A binder to this site on the HPr family phosphocarrier protein from Glycomyces had to solve two chemical problems at once. It needed to cover an exposed hydrophobic patch on a helix, and it needed to accommodate the polar and charged side chains at the edge of that patch, which are costly to bury without a partner. The scaffold was a nanobody of 118 residues.

Target sequence: MAERRVKVTTEVGIQARPATVFVETAAQSAGEVFIAKTDGERHDAKSILQVLVLDVRPGDEIVLTGDDEDVLDRLAALVSASGTTGEHAGAEDGRDFADIDER

Starting nanobody: EVQLVESGGGLVQPGGSLRLSCAASDYLSRFNAVGWYRQAPGKGREFVAAITSGGRTDYADSVKGRFTISRDNSKNTVYLQMNSLRAEDTAVYYCAAVRLGPRNQLYWGQGTQVTVSS

The predicted pose of the binder on its target:
């Protein structure tokens, strides 16, 4: 499995809408995707419950693990500097989480 | 307000079994995931198991093969069947549920005590 070590620099970390986008992106991988805080246990990055409970905050370092390096790179980008989809893309970004299991 | 109520905890001998229940005050289909966490004295809250609205299950490595999560949508209840219990399973078990939407919502129950002791 490939690994990416990422410092979380988004203002809210991985919570609320950013967590939904994160999990949706992880779900695009056919294989497993794991998230851990540094020195922490691995959690399923495709599980919105586990991601929210992990409580990733700005300044935390996380380790992303999986076989799909493109997905890992996208996840890393989501939690970096401008990692929330939509806050700078004044276009149609706010609707992305509406396709997740919202009903 | 959504409420989660756990039950089924108790005292059991090593090797024994218990079934925990988590009854929700809303339809289970409205939660994207429901699961169990546990907290032993002096430790942080630890993931145990989860089930998604689509039926996918996840387990912590320490409980795989011994615990089974399931749900009954007609009763709005999620179950955790715990077999082959060990002393290290002693903890307060909490039900947690997530509802996605414009604001993601995470709900917790009050907890139920499981004690595994000779």
């Amino acid at each position: 499995m490939a690994e990416r070590r990422v410092k979380v620099t988004t203002e809210v970390g991985i919570q609320a809408r950013p967590a939904t986008v994160f999990v949706e992106t992880a779900a695009q991988s056919a294989g497993e995707v794991f998230i851990a805080k540094t020195d922490g246990e691995r959690h399923d990055a495709k599980s919105i419950l586990q991601v929210l409970v992990l409580d990733v905050r700005p300044g935390d370092e996380i380790v992303l693990t999986g076989d799909d390096e493109d997905v890992l790179d996208r996840l890393a980008a989501l939690v970096s500097a401008s990692g929330t989809t939509g806050e700078h893309a004044g276009a149609e970004d706010g609707r992305d989480f509406a396709d997740i299991d919202e009903r | 307000e959504v409420q989660l109520v756990e039950s089924g905890g108790g005292l059991v001998q090593p090797g024994g079994s218990l079934r925990l229940s988590c009854a929700a005050s809303d339809y289970l289909s409205r939660f994207n995931a429901v699961g169990w966490y546990r907290q032993a004295p002096g430790k942080g809250r630890e993931f145990v198991a989860a089930i998604t609205s689509g039926g996918r299950t996840d387990y912590a490595d320490s409980v795989k093969g011994r615990f089974t999560i399931s749900r009954d949508n007609s009763k709005n209840t999620v179950y955790l069947q715990m077999n082959s219990l060990r002393a290290e399973d002693t903890a307060v078990y909490y039900c947690a549920a997530v509802r996605l939407g414009p604001r993601n919502q995470l709900y917790w129950g009050q907890g139920t005590q499981v004690t595994v002791s000779s």

Residues were numbered sequentially along each chain, not by an antibody scheme. All structures and binding effects came from computational modelling of the complexes, and none was measured.

In the starting model, nanobody residues Y37, V98, L100, L106 and W108 covered the target's I48, L49, L52 and V53, while nanobody F47 lay against target Q50. At one edge, R56 and D58 of CDR2 faced target D44. At another, N104 of CDR3 hydrogen-bonded to target A16 and T20. A script chose the mutations, and each mutant was built from and compared with the working design, the best obtained up to that point.

## Mutant 1: L106F

L106, in CDR3, rested against target V53. Replacing it with phenylalanine was predicted to weaken binding. The mutant could not be docked with confidence, so its contacts were unknown. Since Y37 and W108 of the nanobody also met V53, there may have been too little room for another rigid ring.

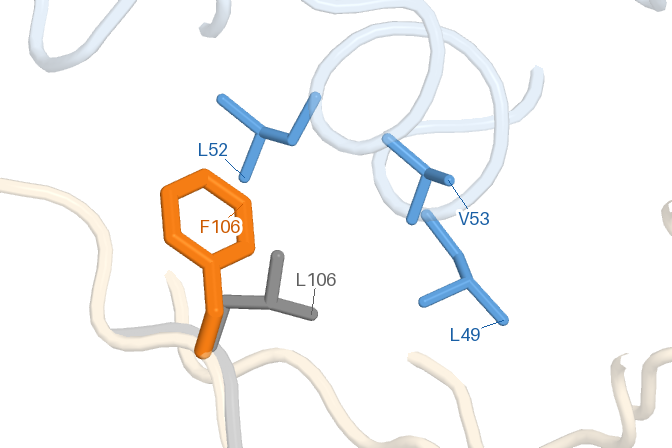
L106F is overlaid on the earlier pose near target L49, L52 and V53, with the old side chain gray, the new one orange and target residues blue. Each close-up shows one of several predicted models, with close polar atoms joined by dashes; the text follows the consensus of the predictions, so the two can differ.

## Mutant 2: D58Y and L100Y

Two tyrosines were introduced. One replaced D58, which hydrogen-bonded to target Q50 but lay near the like charge of D44, and the other replaced L100, which contacted target I48. The result was a large predicted loss. No reliable binding mode emerged. Any relief from removing the negative charge was apparently outweighed, although the fault could not be assigned to either ring.

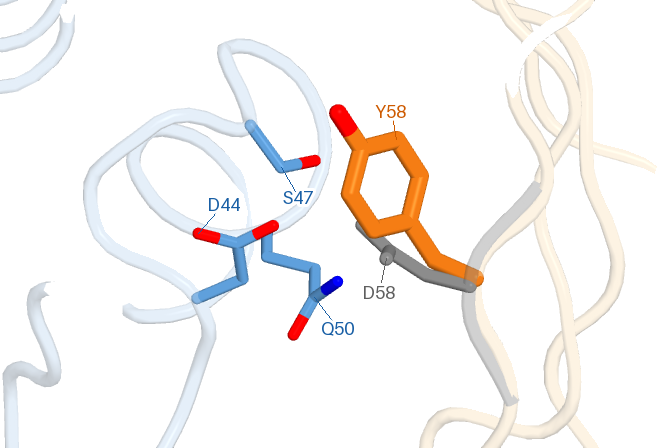
D58Y is overlaid on the earlier pose beside target D44, S47 and Q50.

## Mutant 3: F31I

F31 of CDR1, which had no consistent contact with the target, became isoleucine. The calculation favored this mutant, and it became the working design. I31 made no consistent contact either, so the interface offered no direct explanation. An effect on the conformation of CDR1 was one possibility.

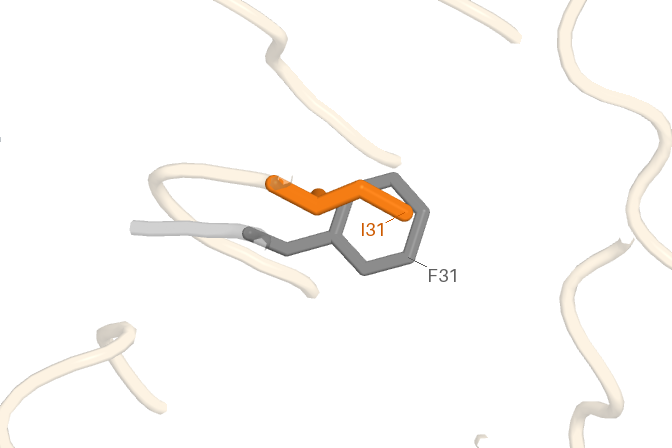
F31I is shown with no target residue near enough to be drawn.

## Mutant 4: N32Y and T52I

Neither N32 in CDR1 nor T52 in CDR2 engaged the target consistently. Their joint replacement by tyrosine and isoleucine was predicted to be deleterious. Y32 reached target I48 and I52 found no partner, while the nanobody shifted and its D58 lost the hydrogen bond to target Q50. The added hydrophobic contact may have come at the expense of the existing fit.

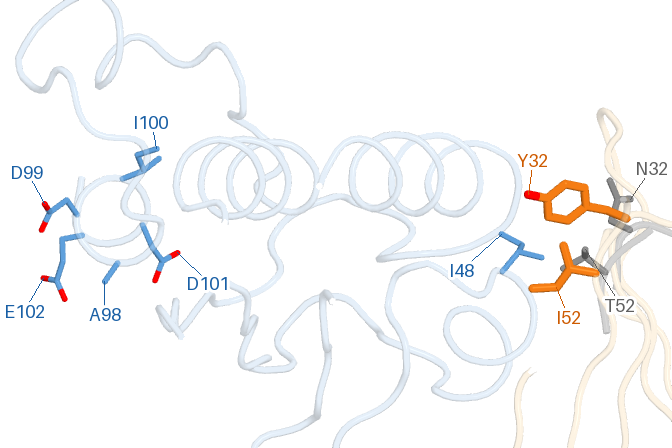
N32Y and T52I are shown with target I48 and the segment from A98 to E102.

## Mutant 5: V98L and P102Y

V98 sat at the center of the interface against target I48, L49 and L52, whereas P102, also in CDR3, only grazed target R17. Changing them to leucine and tyrosine was strongly disfavored by the calculation. The position of the nanobody became uncertain. Leucine may have overfilled a space suited to valine, or the loss of proline together with the new ring may have disturbed the loop.

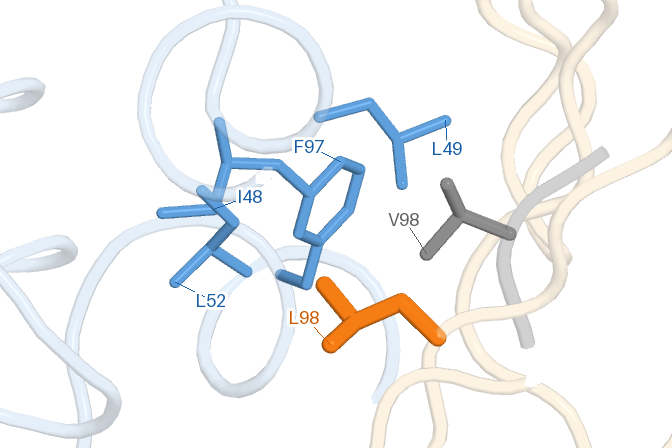
V98L is shown among target I48, L49, L52 and F97.

## Mutant 6: R56H and L100M

This mutant placed histidine at R56, which formed a salt bridge with target D44, and methionine at L100, next to target I48. Binding was predicted to weaken. M100 kept the contact with I48 and added one with target T20, but H56 had no lasting partner. Histidine is shorter than arginine and mostly uncharged, so the missing salt bridge was a plausible cause, though it was not tested separately.

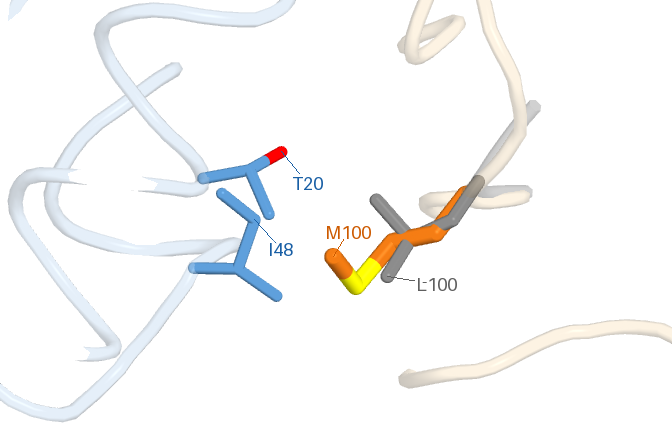
L100M is shown near target T20 and I48, with the old binder superimposed on the new pose.

## Mutant 7: T52S

T52 of the nanobody, still without a regular target contact, was trimmed to serine. The mutation was predicted to be neutral and was not retained. S52 likewise stayed clear of the target, suggesting that the methyl group mattered little in this pose.

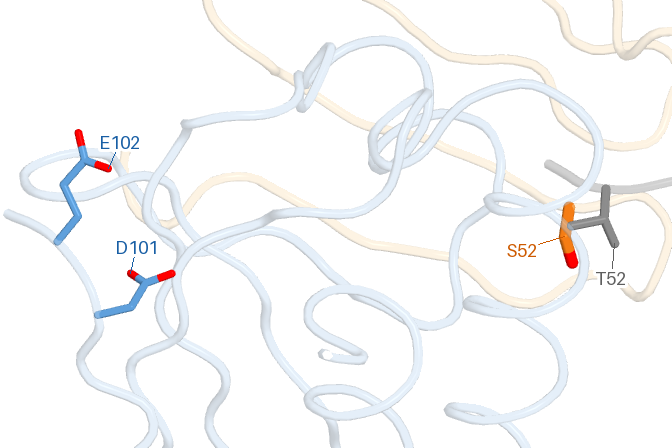
T52S is shown near target D101 and E102.

## Mutant 8: T52L and L100K

Here the unengaged T52 became leucine, and L100, the neighbor of target I48, became lysine. A predicted loss followed. Nanobody L52 gained a contact with target S47, but K100 no longer held on to I48. A charged amine is a poor partner for isoleucine, and the new contact probably did not compensate.

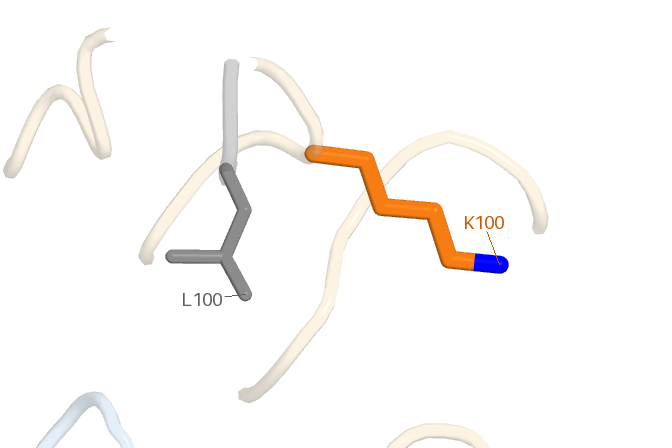
L100K is shown with the old binder superimposed on the new pose and no target residue within drawing range.

## Mutant 9: L100Y and N104G

Both mutations lay in CDR3, where L100 touched target I48 and N104 lay against target A16 and hydrogen-bonded to its backbone. The calculation disfavored the pair. Y100 made no stable contact and G104 only brushed A16. The pose also moved, breaking the bond from nanobody D58 to target Q50. Losing two points of attachment while adding a flexible glycine may have loosened the loop.

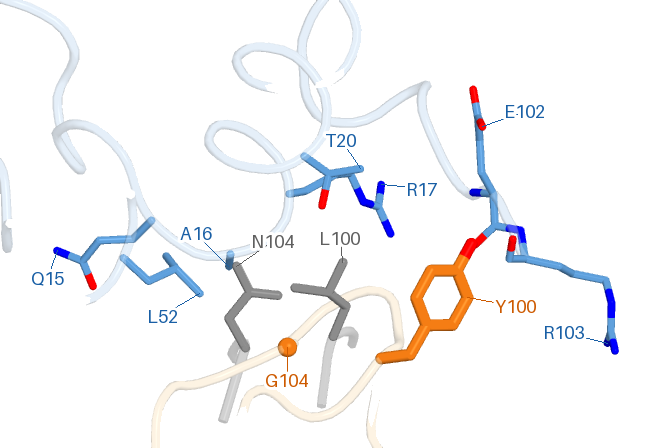
N104G and L100Y are shown with target residues including A16, R17, T20 and L52.

## Mutant 10: A33V and L100H

A33 of CDR1, at the limit of contact with target L49, was enlarged to valine, and L100, against target I48, became histidine. These mutations were predicted to weaken binding greatly. Modelling gave no dependable arrangement of the complex. Crowding near L49 and a polar ring beside I48 were both possible reasons.

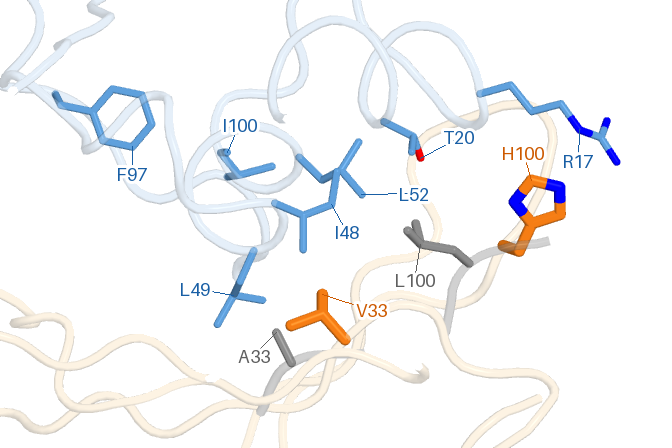
A33V and L100H are shown with target residues including I48, L49, L52 and F97.

## Mutant 11: G35A

G35, at the end of CDR1, made only marginal contact with target L49. Adding a single methyl group there was predicted to be highly deleterious. The nanobody no longer had a well-defined place on the target. The glycine probably left room for L49, or for neighboring side chains of the nanobody, that alanine took away.

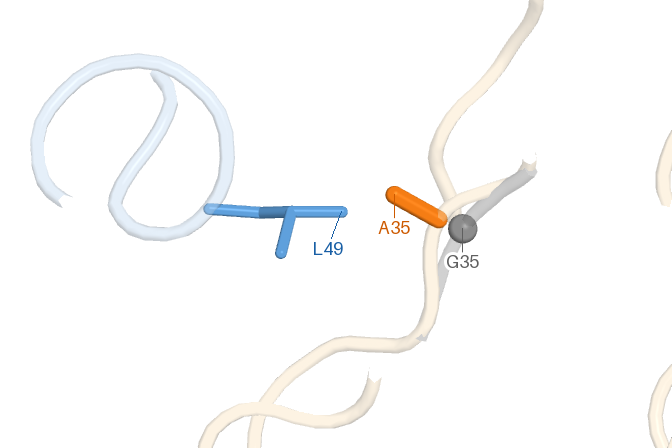
G35A is overlaid on the earlier pose next to target L49.

## Mutant 12: D58R and P102R

Arginine replaced both D58, which bonded to target Q50 near the acidic D44, and P102, which skimmed target R17. The pair was predicted to strengthen binding and entered the working design alongside F31I. In a shifted pose, R58 formed salt bridges with target D44 and D101, hydrogen-bonded to the D101 backbone and lay against S47. R102 had no consistent contact. Turning repulsion into attraction at position 58 was the likeliest explanation, although neither mutation was examined alone.

The surrounding contacts also differed in this working design. Nanobody T52 and R56 now met the target's acidic C-terminal tail, while N104 had left A16.

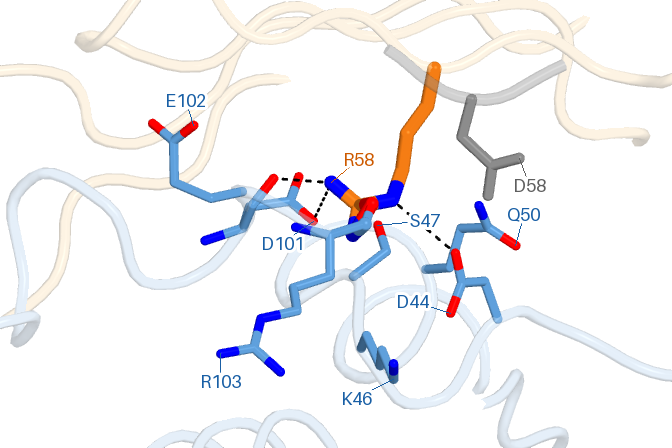
D58R is shown with target residues including D44, S47, Q50 and D101.

## Mutant 13: G54T

G54 of CDR2 lay just within reach of target D99 and E102. Threonine at this position left predicted binding essentially unchanged and was not kept. T54 made no regular contact, and nanobody T52 lost its hydrogen bond to target E102, which suggested that this bond was dispensable.

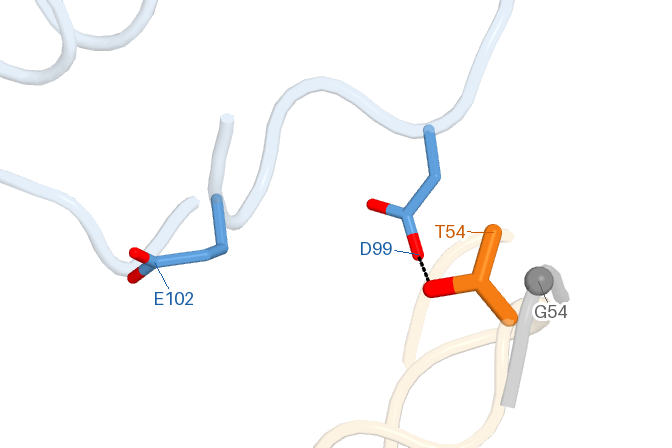
G54T is shown near target D99 and E102.

## Mutant 14: T52Y and G54F

Aromatic rings replaced T52, which touched target D101 and hydrogen-bonded to E102, and G54, on the fringe of target D99 and E102. The predicted loss was large. Y52 hydrogen-bonded to target S47 and contacted I48, while F54 found no partner. As the pose shifted, nanobody N104 regained its bond to the target A16 backbone, but R58 lost its salt bridge with target D101. The bulky rings may have pushed CDR2 away from the acidic tail.

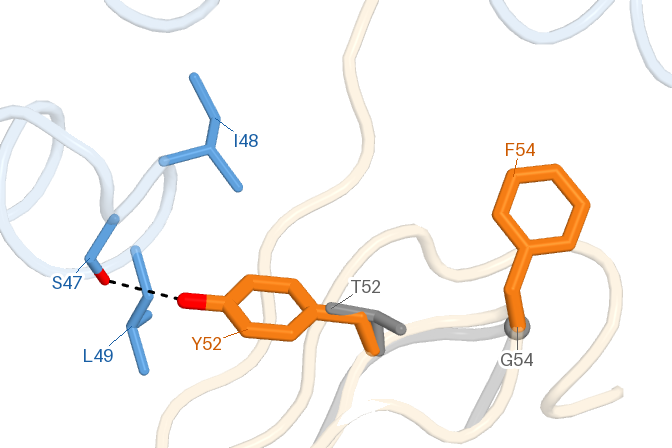
T52Y and G54F are shown near target S47, I48 and L49, with the old binder superimposed on the new pose.

## Mutant 15: N104S

N104, by now without a consistent target contact, was shortened to serine. This was disfavored by the calculation. S104 was equally detached, and the contacts did not account for the difference.

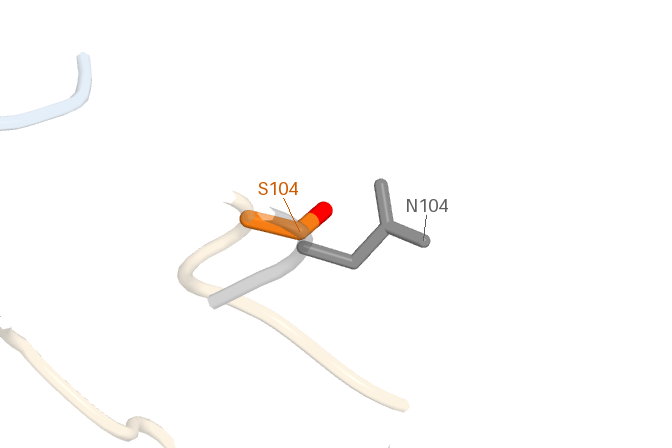
N104S is shown with no target residue close enough to appear.

## Mutant 16: R56W and L100I

R56, which lay against target E102 and R103, became tryptophan, and L100, against target I48 and F97, became isoleucine. The combination was predicted to be deleterious. The nanobody adopted a different pose, in which W56 contacted target T20, V23, E24, I48 and D96 and hydrogen-bonded to E24, while I100 moved to target L52. The many contacts of the tryptophan thus replaced the earlier interface instead of adding to it, and apparently made a poorer substitute.

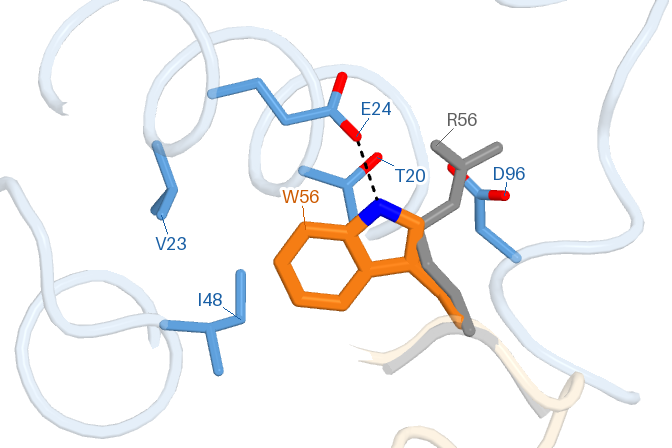
R56W is shown with target T20, V23, E24, I48 and D96, with the old binder superimposed on the new pose.

## Mutant 17: T52S and N104S

Serine was placed both at T52, which met target D101 and E102, and at the unengaged N104. Together they gave a predicted gain, and both were carried into the working design. S52 only grazed D101 and S104 had no consistent partner, so the contacts did not explain the outcome. N104S alone had been disfavored in the same background, and T52S had been predicted to be neutral in an earlier one. Their effects therefore seemed to depend on context.

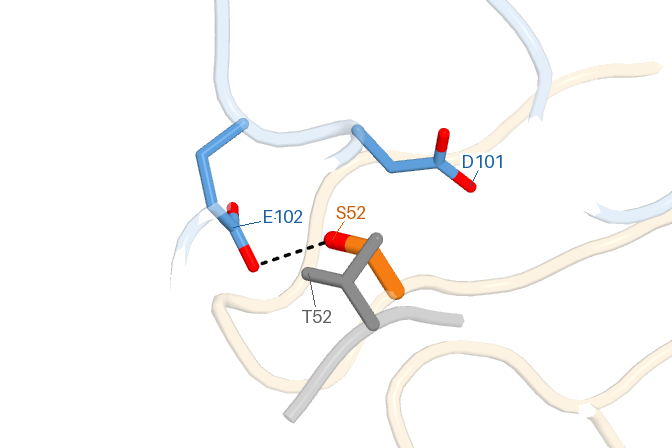
T52S is shown beside target D101 and E102.

## Mutant 18: S53T and R56E

S53 of CDR2, which had no regular contact, became threonine, and R56, hydrogen-bonded to the backbone of target R103, became glutamate. The calculation strongly disfavored this mutant. No trustworthy pose was obtained. A negative charge near target D44, D101 and E102 would be expected to repel them, although a contribution from S53T could not be excluded.

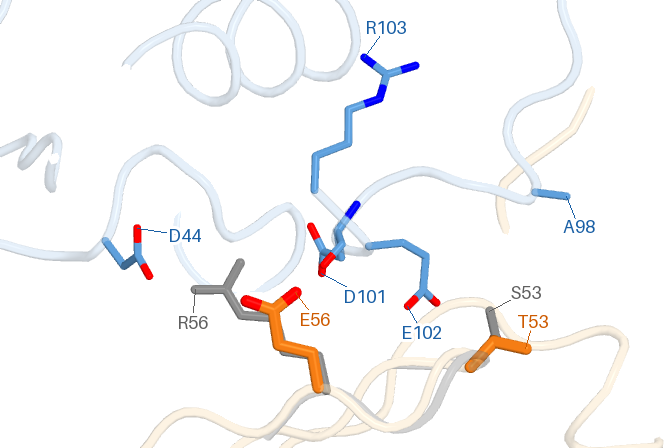
R56E and S53T are overlaid on the earlier pose near target D44, A98, D101, E102 and R103.

## What the predictions favored

The best design was mutant 17, carrying F31I, T52S, D58R, P102R and N104S. It was predicted to bind much more strongly than the starting nanobody, although its modelled interface was only moderately certain.

Final nanobody: EVQLVESGGGLVQPGGSLRLSCAASDYLSRINAVGWYRQAPGKGREFVAAISSGGRTRYADSVKGRFTISRDNSKNTVYLQMNSLRAEDTAVYYCAAVRLGRRSQLYWGQGTQVTVSS

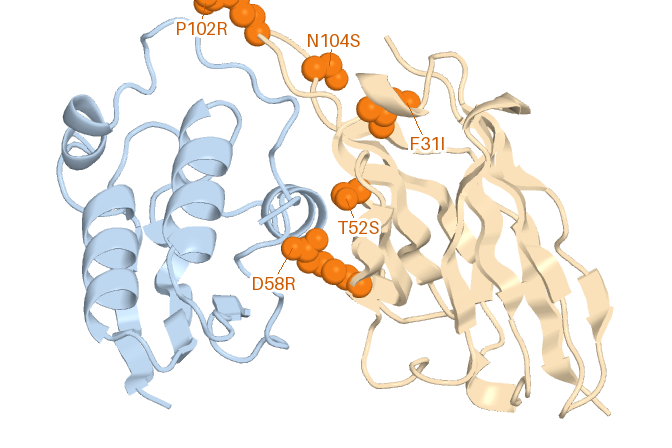
The final complex is shown with the target pale blue, the binder pale orange and the side chains that differ from the start as orange spheres.

The predictions favored a close-fitting hydrophobic surface over the target's helix. Nanobody V98 covered target I48, L49 and L52, L106 covered L52 and V53, and framework residues Y37, F47 and W108 completed the contact with L49, Q50 and V53. Nanobody L100 bridged I48 to F97 and I100 of the target's tail, and N32 also touched I100. Moderately sized aliphatic side chains appeared to suit positions 98, 100 and 106, with glycine at 35. Added bulk at 35 or 106 was disfavored on its own. So was every mutant that replaced V98 or L100, though each also carried a second mutation.

At the acidic edge, the predictions favored long, positively charged side chains. In the final model, nanobody R58 formed a salt bridge with target D44, hydrogen-bonded to the K46 backbone and lay against S47, while R56 bonded to the backbone of target R103. Small hydroxyl-bearing residues were preferred at nanobody position 52. The calculations argued against negative charge or aromatic bulk in this part of CDR2, against crowding the hydrophobic center, and against new contacts that came at the cost of the established ones.